# Nanobody swaps against a Kordiimonas PqqD family chaperone

The target is the HPr-rel-A system PqqD family peptide chaperone from Kordiimonas.

Target sequence: MPQGDKIYNDDRWLWYADQSHFSVEALGDISYVYCRRSGSTHVFNLVSIEMLQYLTIAPRRVSELVEAFPSILGVSREECPRGFVKRIFAELDDAGLLTARAAGGKP

Starting nanobody, numbered sequentially along the chain: QVQLQESGGGLVQAGGSLRLSCAASGNTSSINMMGWYRQAPGKEREFVAAIFRSGGTEYADSVKGRFTISRDNAKNTVYLQMNSLKPEDTAVYYCASNAQQYWGQGTQVTVSS

Predicted structure:
Amino acid sequence: MPQGDKIYNDDRWLWYADQSHFSVEALGDISYVYCRRSGSTHVFNLVSIEMLQYLTIAPRRVSELVEAFPSILGVSREECPRGFVKRIFAELDDAGLLTARAAGGKP
Amino acid sequence: QVQLQESGGGLVQAGGSLRLSCAASGNTSSINMMGWYRQAPGKEREFVAAIFRSGGTEYADSVKGRFTISRDNAKNTVYLQMNSLKPEDTAVYYCASNAQQYWGQGTQVTVSS
């Protein structure tokens, strides 16, 4: 079981994507994302890229992301189950593209 | 390579409205998100609104209910309809695409009392 599910349910953490740490090159429905910190290139579909881009806007709790994401995709909650959203989130984190900071801590 | 050109800024009285446009050119098929940011003098650039390729939208809390982002896919143009403007909305408004990889040069919006 990935331990990320339990960490991702902890609303003490805000998560964001820092645009300076990666670059995106879209080719149709897929995108190549180069992570500067790892030197790795990842291939992501539209859903994953929209989550990554949403997370560049502001730091968010995973609970906030889970509730907002169907609206971002323009689909119903039934078409975008919470577990699906968390799985996509975990994939972005596993790729080294996300950063967490303590909620309510000093900036 | 994507180029972004904003237009529609200007001077308006509080309570008034403006519509900003952002025309994209170049490799526009690579655009997954377009959005608006703003920067007031002495402040950090802040998010205003975004529209995603799939059609979803997101707004900063300070503009929800007053601003509406929309897109004309045939023209590769994104619009920001700004209603009920306040002096606090005074800023340079920047269009951005693909998370913030590409930026326009900005358009000034000034809201007087």

All structures and binding outcomes here come from computed models of the interface, not from experiment.

## A99→V

With A99→V, the binder may well bind the target just as before. In CDR3, alanine rests against target T56, and valine also reaches target Q19, V24 and Q53. The extra contact brings no clear predicted gain, so the starting design remains the running best.

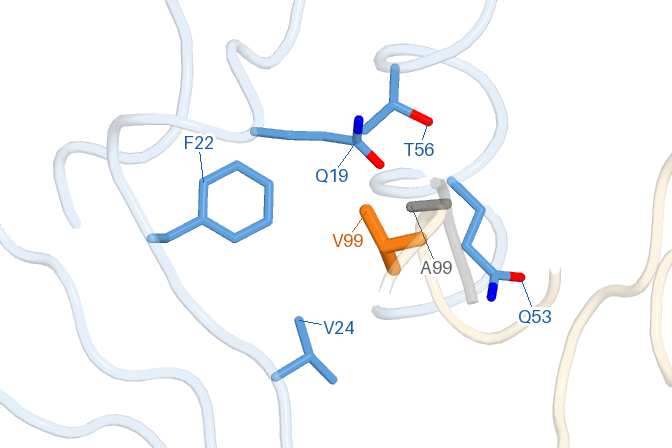
A99→V, with the old side chain in gray, the new one in orange, and target Q19, F22, V24, Q53 and T56 in blue. These views use one predicted model apiece and draw its polar contacts as dashes; only those that persist from model to model count as bonds in the text.

## N98→L + Q100→T

Taken as a pair, N98→L + Q100→T appears in the model to strongly disfavor binding. Both original CDR3 residues only graze the target, N98 at Q19 and Q53, and Q100 at Q19 and T56, yet the mutant cannot be placed reliably. Such light contacts do not explain the loss, and neither swap is kept.

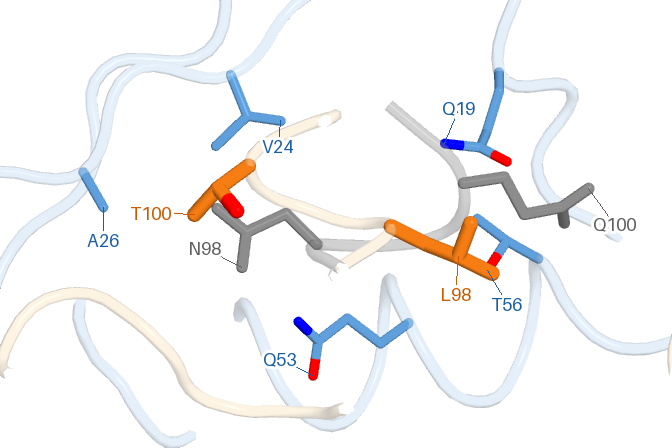
N98→L + Q100→T near target Q19, V24, A26, Q53 and T56.

## M33→R

By the model's reckoning, the M33→R mutant is a much weaker binder than the running best. The CDR1 methionine lies against Q53 on a target helix, while arginine yields no trustworthy complex. A longer, charged side chain may be hard to accommodate against this helix, and M33 stays.

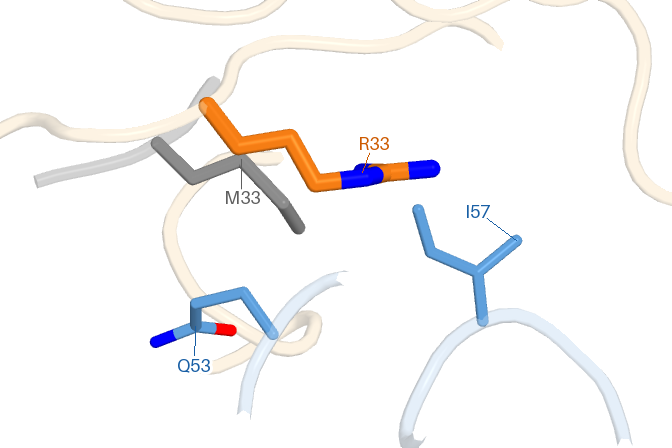
M33→R beside target Q53 and I57.

## N32→F

With N32→F, the binder is predicted to bind the target more avidly. Asparagine at this CDR1 position touches only target I49. Phenylalanine spans V24 and A26 on a target strand and L46 and I49 on the helix. Covering this hydrophobic patch with a ring probably outweighs the loss of a hydrogen bond from binder R53 to the backbone of target G28. This mutant becomes the running best.

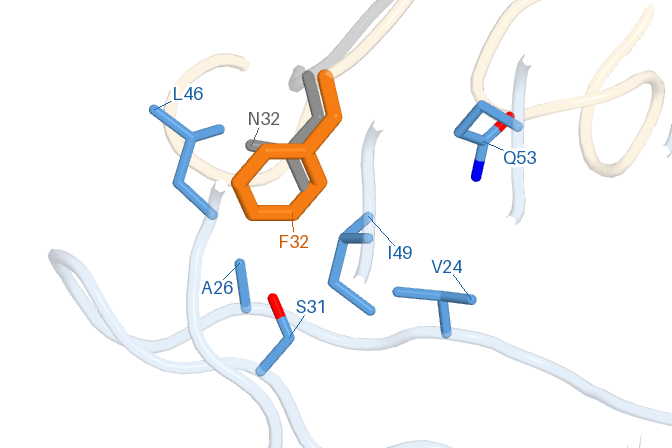
N32→F among target V24, A26, S31, L46, I49 and Q53.

## G56→S

Taken on its own, G56→S appears to disfavor binding in the model. The CDR2 glycine makes a backbone-to-backbone hydrogen bond with target I72. Serine instead bonds to the backbone of target S71 and leans on I72.

Binder S54 loses its hydrogen bonds to target E50 and gains one to the I72 backbone, while binder F52 and Q100 pick up target I57 and Q19, respectively. A side chain here seems to nudge CDR2 out of a better arrangement, so the glycine is retained.

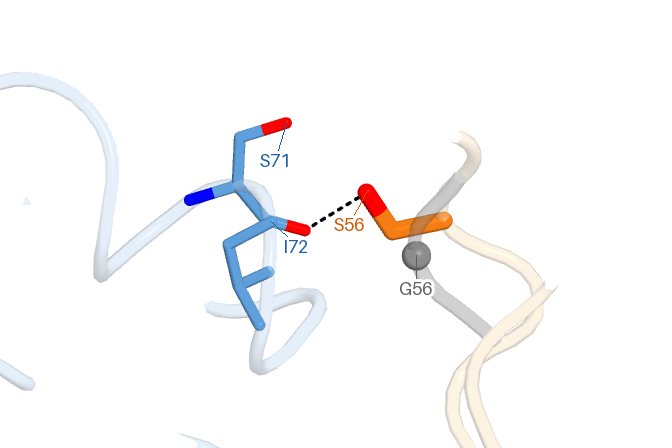
G56→S next to target S71 and I72.

## F52→K

The F52→K mutant is computed to be a far weaker binder than the running best. The CDR2 phenylalanine nestles among target E50, Q53, Y54 and I72, bridging two helices. With lysine, the model finds no convincing way to dock the binder. Even with target E50 nearby, a flexible positive side chain seems a poor substitute for the ring, and the swap is dropped.

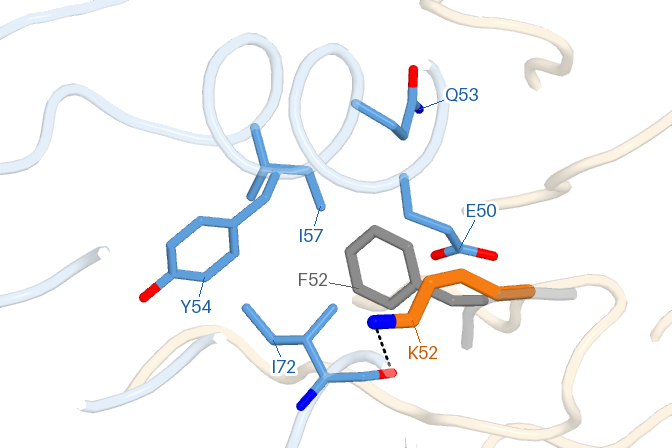
F52→K among target E50, Q53, Y54, I57 and I72.

## F52→N

With F52→N, the binder may well bind the target about as before. Of the ring's target partners, asparagine keeps only I72, and the binder sits differently on the target. The tie may therefore reflect another way of binding, and it does not show that the ring is dispensable in the original one. The running best keeps F52.

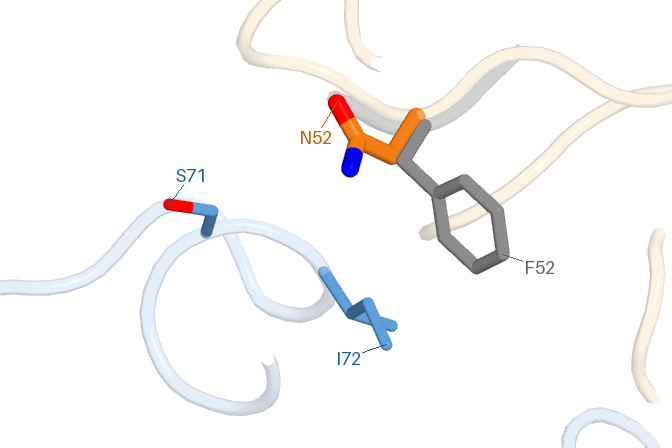
F52→N near target S71 and I72, with the old binder laid onto the new pose.

## S30→Y + G56→E

Taken together, S30→Y + G56→E is predicted to disfavor binding heavily. In CDR1, serine brushes target A26, whereas tyrosine rests on target G28. In CDR2, glutamate touches target I72 but lacks glycine's backbone bond to it.

Target E50 loses its contact with binder F52 and its hydrogen bonds to the backbones of binder R53 and S54. F52 gains target I57, and S54 bonds to the target I72 backbone. The resemblance to G56→S casts suspicion on position 56, though the tyrosine may contribute. Both swaps are discarded.

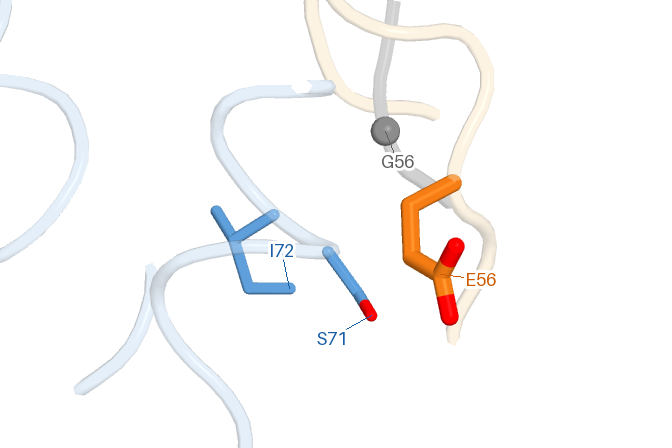
G56→E next to target S71 and I72.

## S29→H + E58→V

By the model's reckoning, the S29→H + E58→V mutant is a stronger binder than the running best. CDR1 position 29 only skims target A26 before and after. In CDR2, valine keeps glutamate's contact with target Y54 and gives up its salt bridge to target R60. A nonpolar side chain may suit the Y54 surface better, but neither swap is tested alone. Both are carried forward.

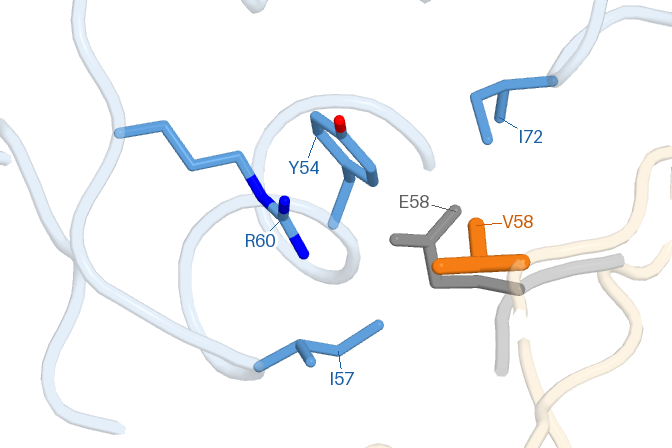
E58→V near target Y54, I57, R60 and I72.

## F52→S + N98→Y

With F52→S + N98→Y, the binder is expected to bind the target far less avidly. In the running best, F52 contacts target E50, Q53, Y54, I57 and I72, and binder N98 now lies against Q53 too. The mutant has no dependable placement. Lost ring packing in CDR2, added bulk in CDR3 or both could be responsible, and the running best is unchanged.

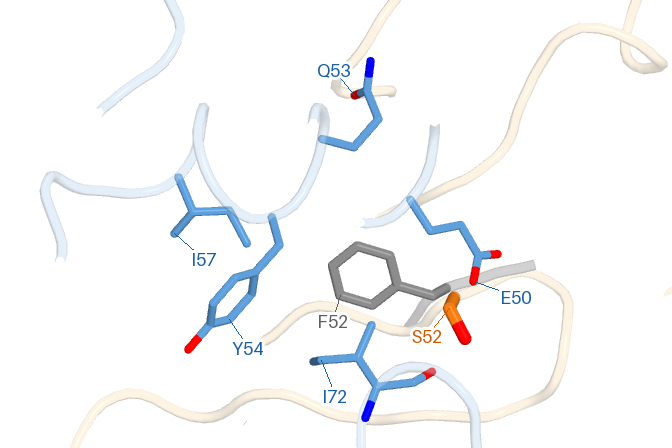
F52→S among target E50, Q53, Y54, I57 and I72, with the mutant laid onto the earlier design's pose.

## F32→K

On its own, F32→K appears to sharply disfavor binding in the model. Phenylalanine covers target V24, A26, L46 and I49. Lysine retains only L46 and forms a hydrogen bond to the backbone of target G28. That polar bond probably cannot repay the lost hydrophobic packing, so F32 stays.

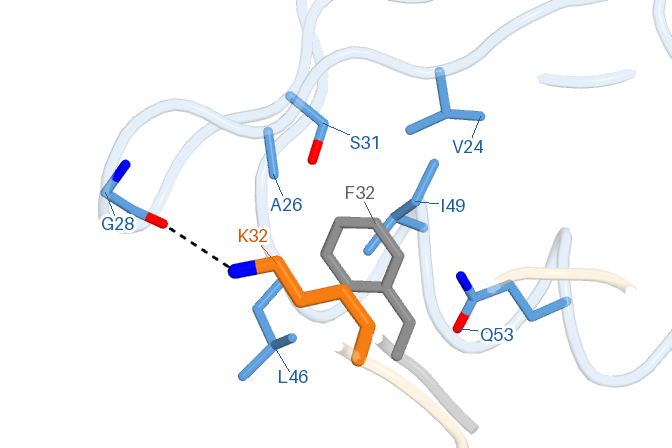
F32→K among target V24, A26, G28, S31, L46, I49 and Q53.

## Q100→G

The Q100→G mutant is modelled as a stronger binder than the running best. This CDR3 position hardly meets the target, with glutamine grazing T56 and glycine grazing Q19. The new contacts arise in CDR1, where binder S30 now lies against target E25 and hydrogen-bonds to it and to the backbone of target A26. Removing the side chain may let the binder settle closer to this strand. The swap joins the running best.

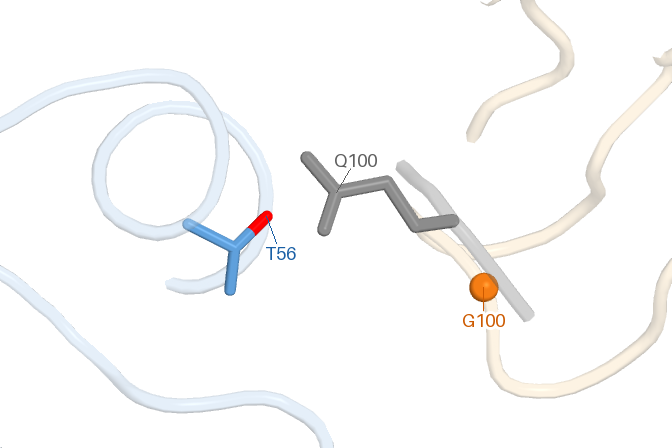
Q100→G near target T56.

## F52→L + S54→D

With F52→L + S54→D, the binder may well bind the target much less avidly. Beforehand, F52 bridges the two target helices, while S54 touches target L73 and bonds to target E50 through both backbone and side chain. The mutant gives no credible complex. Aspartate could repel E50, and leucine may fill the ring's site poorly, but the effects cannot be separated. Neither swap is kept.

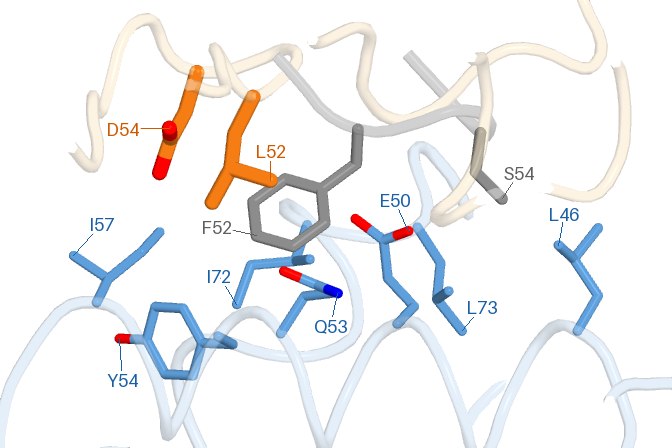
F52→L + S54→D among target L46, E50, Q53, Y54, I57, I72 and L73.

## F32→W + G56→P

In combination, F32→W + G56→P is predicted to strongly disfavor binding. F32 now sits against target V24, S31, L46 and I49, and G56 bonds to the target I72 backbone. The mutant's position on the target is uncertain. Tryptophan may be too large for the patch, while proline restricts the backbone and has no amide hydrogen to donate. Either could account for the loss, and both are dropped.

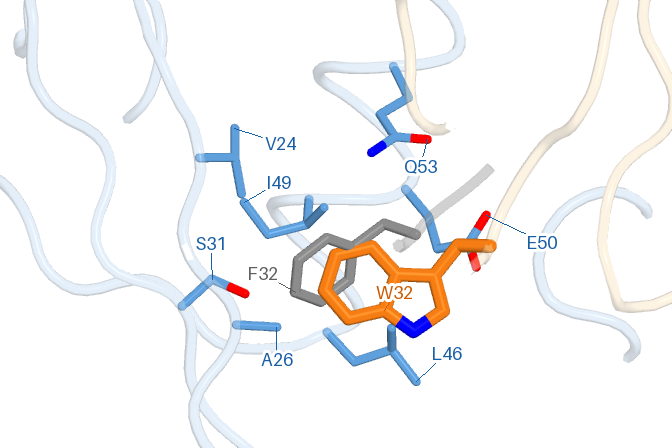
F32→W among target V24, A26, S31, L46, I49, E50 and Q53.

## F32→Y

By the model's reckoning, the F32→Y mutant is about as good a binder as the running best. Tyrosine preserves the ring's contacts with target V24, L46 and I49 and makes a hydrogen bond to target S31. The shared ring seems to be what matters, with little net gain from the hydroxyl. The running best keeps phenylalanine.

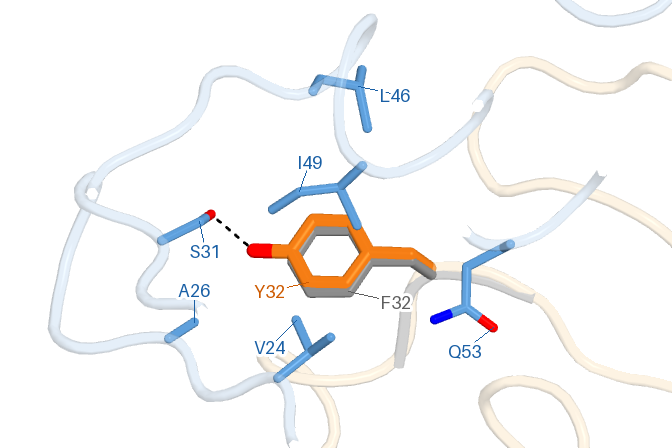
F32→Y among target V24, A26, S31, L46, I49 and Q53.

## S54→A + G56→F

With S54→A + G56→F, the binder is predicted to bind far less avidly. Alanine loses serine's hydrogen bonds to target E50 and only brushes target S71 through G74. Phenylalanine lies against target Y54, S71 and I72, without glycine's backbone bond. Over in CDR1, binder S30 loses target E25 and binder F32 loses target V24, which suggests that disturbing CDR2 shifts the whole binder. Neither swap is carried forward.

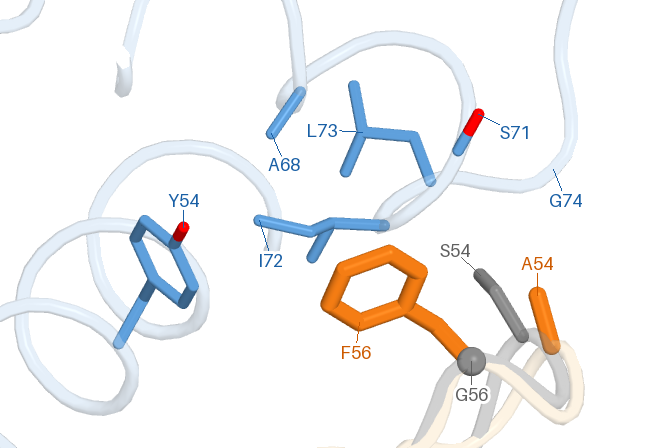
S54→A + G56→F near target Y54, A68, S71, I72, L73 and G74, with the old binder laid onto the new pose.

## The final design

The best design overall carries S29→H + N32→F + E58→V + Q100→G. It is predicted to bind far better than the starting nanobody, and its interface is modelled with confidence.

Final sequence: QVQLQESGGGLVQAGGSLRLSCAASGNTHSIFMMGWYRQAPGKEREFVAAIFRSGGTVYADSVKGRFTISRDNAKNTVYLQMNSLKPEDTAVYYCASNAGQYWGQGTQVTVSS

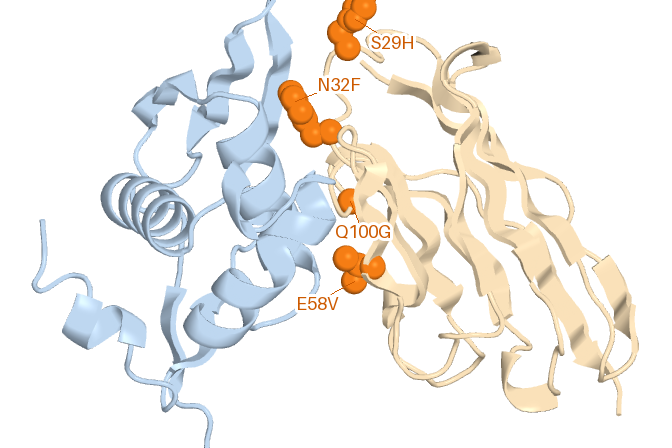
The whole final complex, with the target in pale blue, the binder in pale orange and the side chains that differ from the start as orange spheres.

## What this target wants from a binder

In CDR1, the predictions favor phenylalanine or tyrosine at position 32, covering the hydrophobic patch of target V24, L46 and I49. Alongside it, binder S30 hydrogen-bonds to target E25 and A26, and binder M33 lies against target Q53 and I57.

In CDR2, they favor F52 between the target helices, S54 and the R53 backbone bonded to target E50, and G56 paired with the backbone of target I72. Binder V58 adds nonpolar contact with target Y54 and I57, and framework F47 also meets I57. The salt bridge to target R60 appears dispensable, at least when S29→H accompanies its loss.

In CDR3, they favor glycine at position 100 and accept alanine or valine at 99. Binder N98 rests on target Q53, and binder Q101 bonds to the backbone of target V24.

The predictions argue against lysine at binder positions 32 and 52, arginine at 33, and replacing G56. Every mutant lacking that glycine fares worse, although only serine is tested alone. They also warn against trading the hydrogen bonds to target E50 for extra contacts elsewhere.